# An antibody Fv against a bacterial Se/S carrier-like protein

The binder covers two helical stretches of the target and the loops beside them. Lysines flank a small, largely nonpolar patch, with exposed backbone and an acidic cluster nearby. The target is a putative Se/S carrier protein-like domain-containing protein from bacteria, and the sequence may be just one domain of it.

Target sequence: METAEYSVVLFYSTSNALQAEKLFKKTGVAIKLIPVPRQLSSDCGICLRFDRPDEPSVKAILEKKQIEIQGIHPI

Starting Fv: VH: EVQLVESGGGLVQPGGSLRLSCAASGYTFSNHQMHWVRQAPGKGLEWIGGIYARSGSTIFSPKFKGRFTISADTSKNTAYLQMNSLRAEDTAVYYCARRSWNLAFDYWGQGTLVTVSS VL: DIQMTQSPSSLSASVGDRVTITCRASSSDDYYLVHWYQQKPGKAPKLLIYSTDNLESGVPSRFSGSRSGTDFTLTISSLQPEDFATYYCQQSLDYTTFGQGTKVEIK

Folding the sequences together gives this model.
């Protein structure tokens, strides 16, 4: 039975988070905007959750579109 | 090594349906997306859509949404393209292709020919 | 939909020639990851260049990619006999779109 393991992208602003969601929607990478988990902190209250094995794709897309992030963390 | 093998092509009448299969081996199937690309005789490549096998999530070219569906069976390492309401312009070689982390297609099958003709 | 327009549609060249193929995106508003493929008759496409200018493993260094604005370029610095094929560009960030192809033929 598969267990979902997730990571999140933290952003400096809500605008960055929404920009990232729009970008990923057309690539087919599975993502979801969620509230930032209590154990984490960021400059905005939402983050982008993704399946951990997709991290290389998520990083590549964010870098190519030059979307600034605060970091990527397992949850 | 990575191998992708399409099957299920053949002759079909307009209005008919056909299901193509793409059997994958040599990598962890659930960790990559599988995409379908077709090529009409003497023409260029045309992207249809893809599936992320782990979640079952799909993405489609806006052109093909509604007539074609994509599914996967992770227990068989196989992706499927279900084509309905086929038309003569759907005649093509259909490839499956694995999507790499960089969003390019790094491995392709050999293709299966679908001919839609009365 | 975003269109990728390749030019030229075909070209004739000799071994040793420098060959340049251009792919133009129809919209200037998006950043694109553009990839290049080689296809020989009866065969599946083969990835050459990913993300504009990164050479895929095992691809000869005579192949290179570049970008200027909405124009993406594949260059073959010194054409070899095995390079006669059809070349396709592909963008991957606004759904997926291929260019119409450029056939490189022996002169």
């Amino acid at each position: 039975m598969e267990t979902a393991e997730y990571s999140v992208v933290l952003f400096y602003s809500t605008s960055n988070a929404l920009q990232a969601e729009k970008l990923f929607k057309k690539t087919g990478v599975a993502i979801k905007l969620i509230p930032v988990p209590r154990q984490l902190s960021s400059d905005c209250g939402i983050c982008l959750r993704f399946d951990r094995p997709d991290e290389p794709s998520v990083k590549a897309i964010l870098e190519k579109k030059q979307i600034e992030i605060q970091g990527i963390h397992p949850i | 090594e990575v191998q992708l093998v399409e099957s299920g092509g053949g002759l079909v009448q307009p209005g008919g349906s056909l299901r193509l299969s793409c059997a994958a081996s040599g990598y962890t199937f659930s960790n990559h997306q599988m995409h379908w690309v077709r090529q009409a005789p003497g023409k260029g490549l045309e992207w249809i859509g893809g599936i992320y096998a782990r979640s079952g999530s799909t993405i489609f070219s806006p052109k093909f949404k509604g007539r074609f569906t994509i599914s996967a069976d992770t227990s068989k390492n196989t992706a499927y393209l279900q084509m309905n309401s086929l038309r003569a312009e759907d005649t093509a070689v259909y490839y499956c292709a694995r999507r790499s982390w960089n969003l390019a297609f790094d491995y392709w099958g050999q293709g299966t020919l679908v001919t839609v003709s009365s | 939909d975003i269109q990728m327009t390749q030019s030229p549609s075909s070209l004739s060249a000799s071994v040793g020639d420098r060959v340049t193929i251009t792919c133009r995106a129809s919209s200037s508003d998006d950043y694109y990851l553009v990839h290049w493929y080689q296809q020989k008759p009866g065969k599946a496409p083969k990835l050459l260049i990913y993300s504009t200018d990164n050479l895929e493993s095992g691809v000869p260094s005579r192949f290179s990619g570049s970008r200027s604005g909405t124009d993406f370029t594949l260059t073959i610095s010194s054409l070899q006999p095995e390079d006669f094929a059809t070349y396709y560009c592909q963008q991957s960030l606004d759904y997926t779109t291929f260019g119409q192809g450029t056939k490189v033929e022996i002169k």

HC and LC mark the binder's heavy and light chains, numbered sequentially rather than by an antibody scheme. Every structure and binding effect described here is computed, not measured.

## 1. HC L103E + LC N54E

The prediction is that HC L103E + LC N54E weakens binding relative to the starting design. HC Leu103, in CDR-H3, rests against target Thr27 and Ile61, while LC Asn54, in CDR-L2, only grazes target Lys64. The variant cannot be placed reliably. Putting a charge on that nonpolar patch is a plausible cause, though the swaps are not separated.

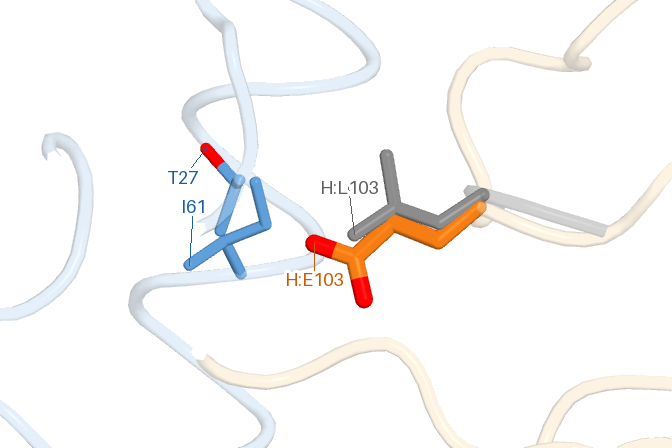
HC L103E on the earlier pose near target Thr27 and Ile61, with the old side chain gray, the new one orange and target residues blue. Here and below, any dashes link polar atoms that lie close in one sampled model; a bond that most other predictions lack is treated as absent in the text.

## 2. HC S30D

If HC S30D is built in, the target is expected to find the binder about as tight a partner. This CDR-H1 serine brushes target Glu2, and aspartate makes no lasting contact. There seems little to lose here, and the starting design remains the current lead.

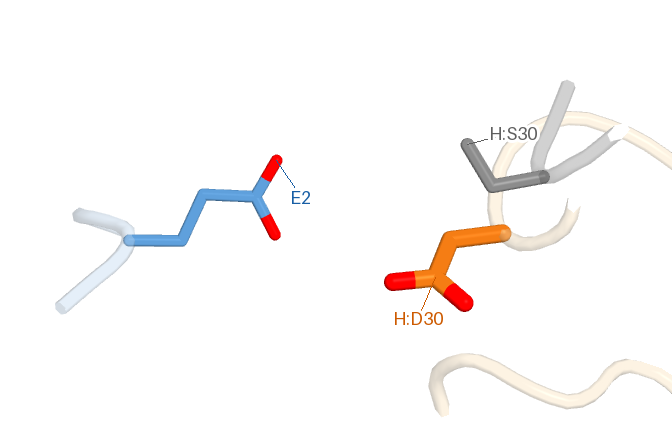
HC S30D beside target Glu2.

## 3. HC L103V

Variant HC L103V gives a predicted loss of affinity. Valine is nonpolar but shorter than leucine, so it may fail to reach target Thr27 and Ile61. With no trustworthy pose for the variant, that remains an inference.

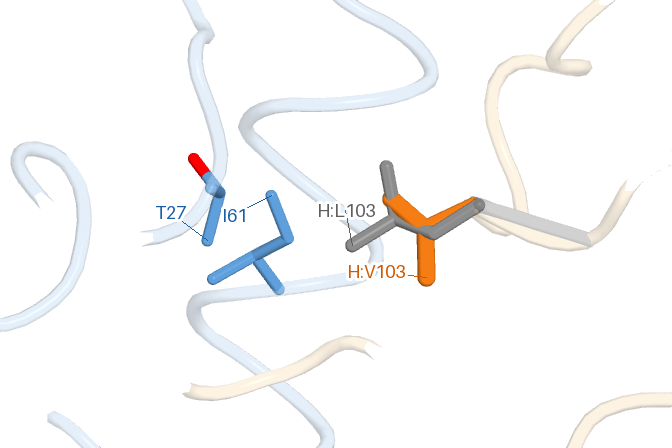
HC L103V overlaid on the earlier pose, with target Thr27 and Ile61.

## 4. LC Y31S

The sequence containing LC Y31S is modelled to bind far more tightly. The CDR-L1 tyrosine only skims target Lys65 and Gln66, whereas serine hydrogen-bonds to Lys65 through its own backbone. Removing the bulky ring may let the loop settle against the target. This variant becomes the current lead.

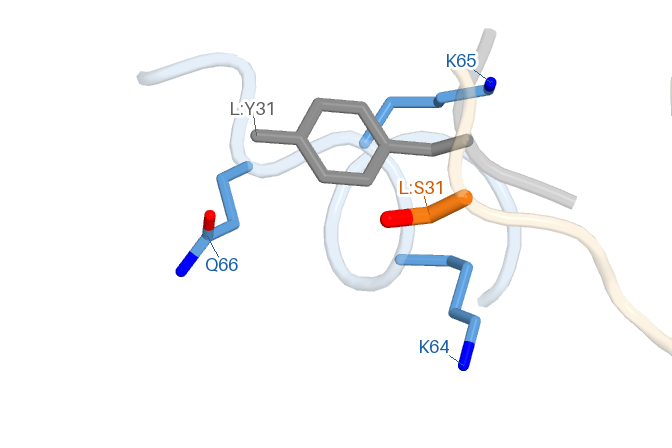
LC Y31S with target Lys64, Lys65 and Gln66.

## 5. HC S57A + HC L103K

With HC S57A + HC L103K, predicted affinity falls sharply. HC Ser57, in CDR-H2, has no stable contact to lose, but HC Leu103 covers target Thr27 and Ile61. The variant's placement is uncertain. Lysine probably suits this patch poorly, although the alanine may also contribute.

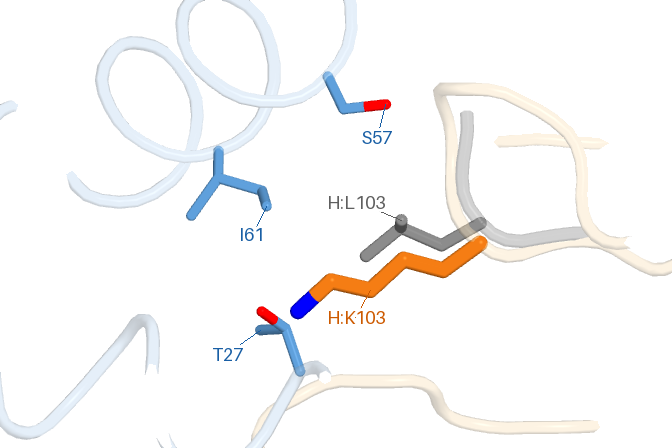
HC L103K laid onto the earlier pose, with target Thr27, Ser57 and Ile61.

## 6. HC Y52R + HC L103I

The expectation is that HC Y52R + HC L103I greatly weakens binding. In the current lead, HC Tyr52 of CDR-H2 lightly touches target Ala30, Asp51 and Asp54, and HC Leu103 still meets target Thr27 and Ile61. No dependable pose emerges for the pair. Arginine may be too bulky despite its complementary charge, or isoleucine may branch too near the backbone; neither can be blamed alone.

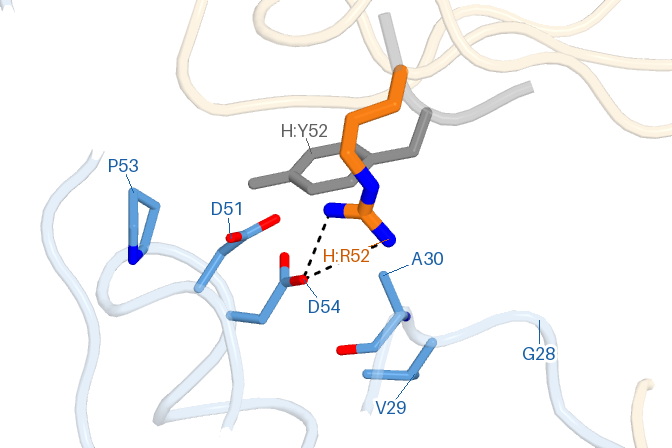
HC Y52R near target Ala30, Asp51, Pro53 and Asp54.

## 7. HC R99L

If HC R99L is introduced, the binder is predicted to be a much looser partner. This CDR-H3 arginine hydrogen-bonds to the backbone of target Thr27, which leucine hardly reaches. Elsewhere, HC Gln33 gains packing on target Gly28, and HC Tyr52 packs against target Ala30 and hydrogen-bonds to target Asp54. These gains apparently cannot replace the long hydrogen-bond donor.

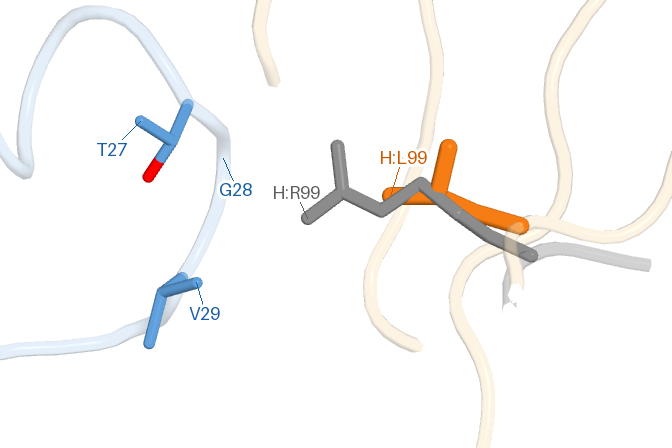
HC R99L with target Thr27, Gly28 and Val29.

## 8. HC Y52K

Variant HC Y52K yields a computed gain in affinity. Where tyrosine makes only glancing contacts, lysine lies against target Asp51 and forms salt bridges with it and with target Asp54. HC Arg54 also gains packing and a salt bridge with that same Asp51, and HC Ser30 hydrogen-bonds to target Glu2. A flexible cation seems to help seat these loops on the acidic cluster. The swap joins the current lead.

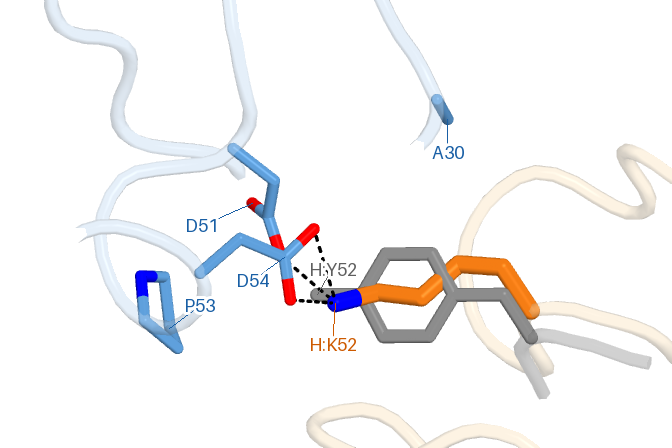
HC Y52K with target Ala30, Asp51, Pro53 and Asp54.

## 9. LC D30T

The sequence carrying LC D30T is predicted to bind more loosely. In the current lead, this CDR-L1 aspartate lies against target Lys65 and forms a salt bridge with it. Neutral threonine keeps no steady contact, so the missing charge pair is the likely cost.

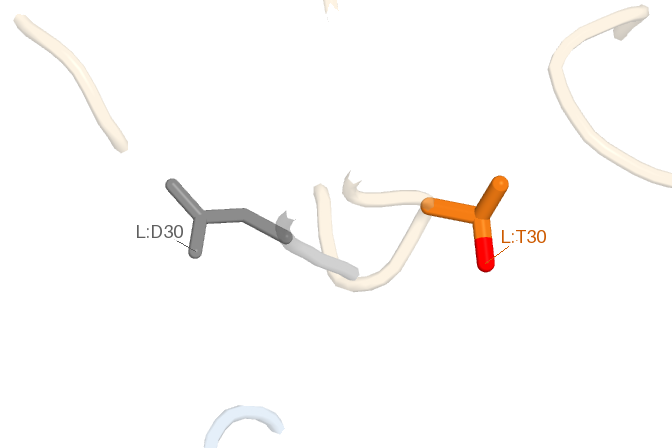
LC D30T, with the old binder laid onto the new pose and no target residue near enough to draw.

## 10. LC D94T

In the event of LC D94T, affinity is expected to drop steeply. LC Asp94, in CDR-L3, forms a salt bridge with target Lys26 that threonine cannot supply. The variant has no reliable pose, but the result suggests that this charge pair is an anchor.

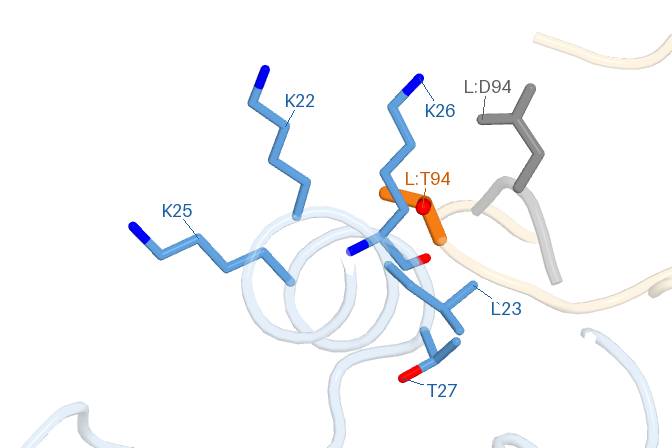
LC D94T on the earlier pose, near target Lys22, Lys25 and Lys26.

## 11. HC K52H + LC L33F

The prediction is that HC K52H + LC L33F strengthens binding. Histidine gives up lysine's salt bridges but packs against target Ala30 and Asp51 and hydrogen-bonds to target Asp54. In CDR-L1, leucine contacts target Lys64 alone, while phenylalanine also covers target Ala60 and Ile61. HC Gln33 adds a hydrogen bond to the backbone of target Thr27 and packing on target Gly28. Broader packing may explain the gain, though neither swap can take sole credit. Both enter the current lead.

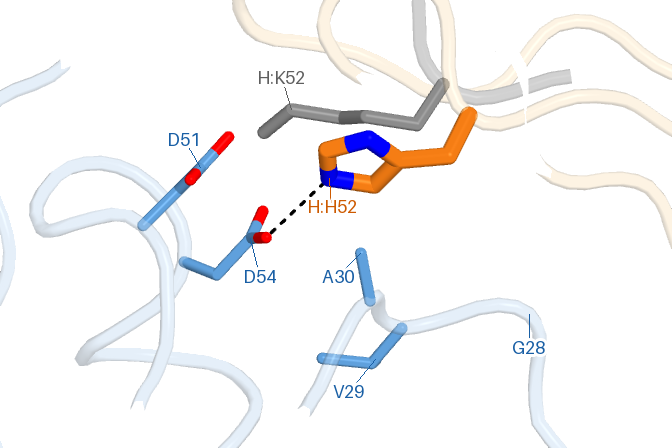
HC K52H near target Ala30, Asp51 and Asp54.

## 12. HC I59E

If HC I59E is engineered in, the target is expected to find a far looser partner. This CDR-H2 isoleucine spans target Lys26, Thr27 and Gly28. Glutamate keeps only the Gly28 contact and adds a hydrogen bond to its backbone. That bond probably cannot repay the lost packing and the cost of stripping water from a carboxylate.

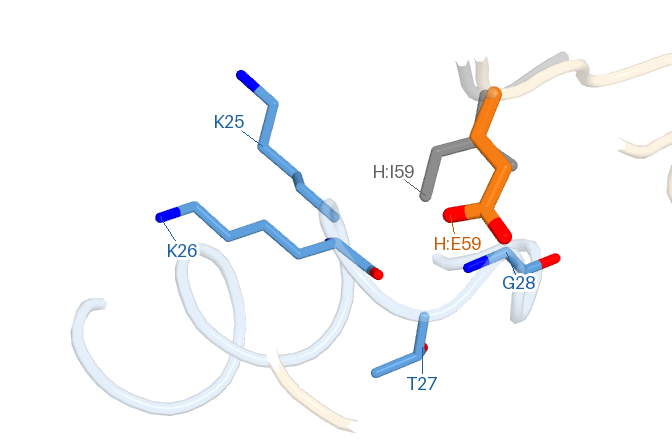
HC I59E with target Lys25, Lys26, Thr27 and Gly28.

## 13. LC D29S

Variant LC D29S comes out roughly level in predicted affinity. The CDR-L1 aspartate forms a salt bridge with target Lys65, which serine merely brushes. The contacts do not explain why this loss costs so little. The current lead keeps LC Asp29.

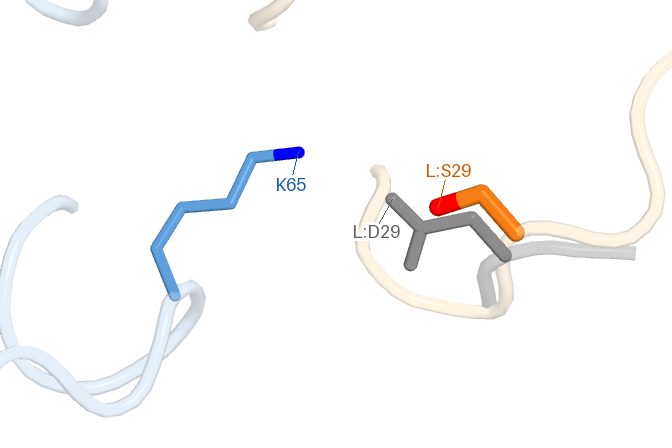
LC D29S beside target Lys65.

## 14. HC R54K + LC S31E

The sequence containing HC R54K + LC S31E is modelled to bind about as tightly as the current lead. HC Arg54, in CDR-H2, forms salt bridges with target Glu2 and Asp51 and packs against target Ala4 and Asp51; lysine retains only the Asp51 packing. LC Ser31 now rests on target Lys64 and Lys65, while glutamate packs against the first and hydrogen-bonds through its backbone to the second. The swaps may offset each other, or both may matter little. Neither is kept.

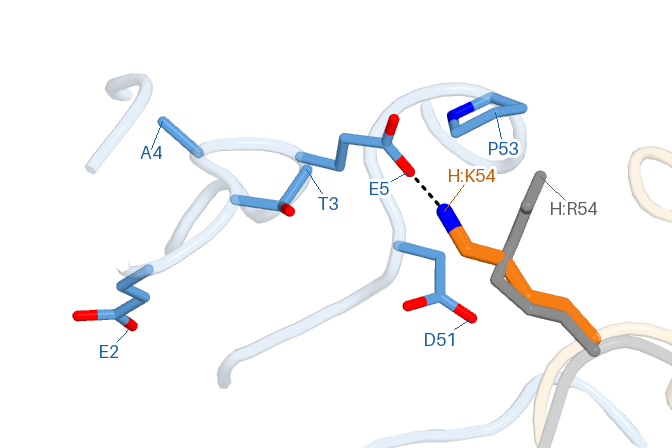
HC R54K near target Glu2, Ala4 and Asp51.

## 15. LC L93W

With LC L93W, computed affinity decreases greatly. This CDR-L3 leucine nestles among target Ile61, Lys64 and Lys65, whereas tryptophan contacts only the last. The larger ring probably does not fit the same space.

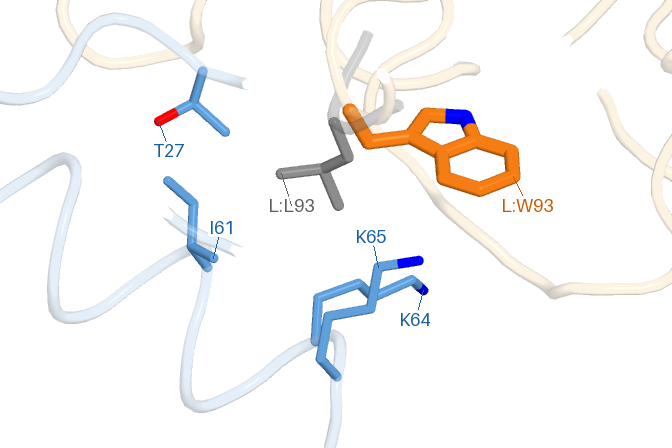
LC L93W with target Thr27, Ile61, Lys64 and Lys65.

## The resulting design

The best design carries HC Y52H + LC Y31S + LC L33F and is predicted to bind far more tightly than the start, with a confidently modelled interface.

Final Fv: VH: EVQLVESGGGLVQPGGSLRLSCAASGYTFSNHQMHWVRQAPGKGLEWIGGIHARSGSTIFSPKFKGRFTISADTSKNTAYLQMNSLRAEDTAVYYCARRSWNLAFDYWGQGTLVTVSS VL: DIQMTQSPSSLSASVGDRVTITCRASSSDDSYFVHWYQQKPGKAPKLLIYSTDNLESGVPSRFSGSRSGTDFTLTISSLQPEDFATYYCQQSLDYTTFGQGTKVEIK

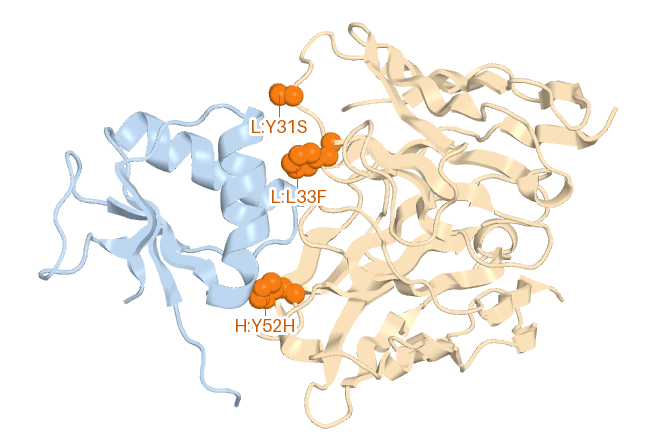
The final complex, with the target pale blue, the binder pale orange and side chains that differ from the start as orange spheres.

## What this target wants

The predictions favor closely fitted nonpolar side chains at the center: HC Leu103 on target Thr27 and Ile61, HC Ile59 along target Lys26 to Gly28, and LC Leu93 against target Ile61, Lys64 and Lys65. Around them, they favor HC Arg99 as a donor to the backbone of target Thr27, and LC Asp94 opposite target Lys26.

In CDR-L1, serine is much preferred to tyrosine at LC 31. LC Asp30 helps when tested, although it is not among the final contacts, while LC Asp29 is replaceable. Facing target Asp51 and Asp54, HC 52 favors lysine over tyrosine, and histidine there together with LC Phe33 fares better still.

The predictions argue against charge at HC 59, a bulky ring at LC 93, and removing the charged side chains at HC 99 or LC 94. Every variant that replaces HC Leu103 also fares worse, though only valine is tested alone.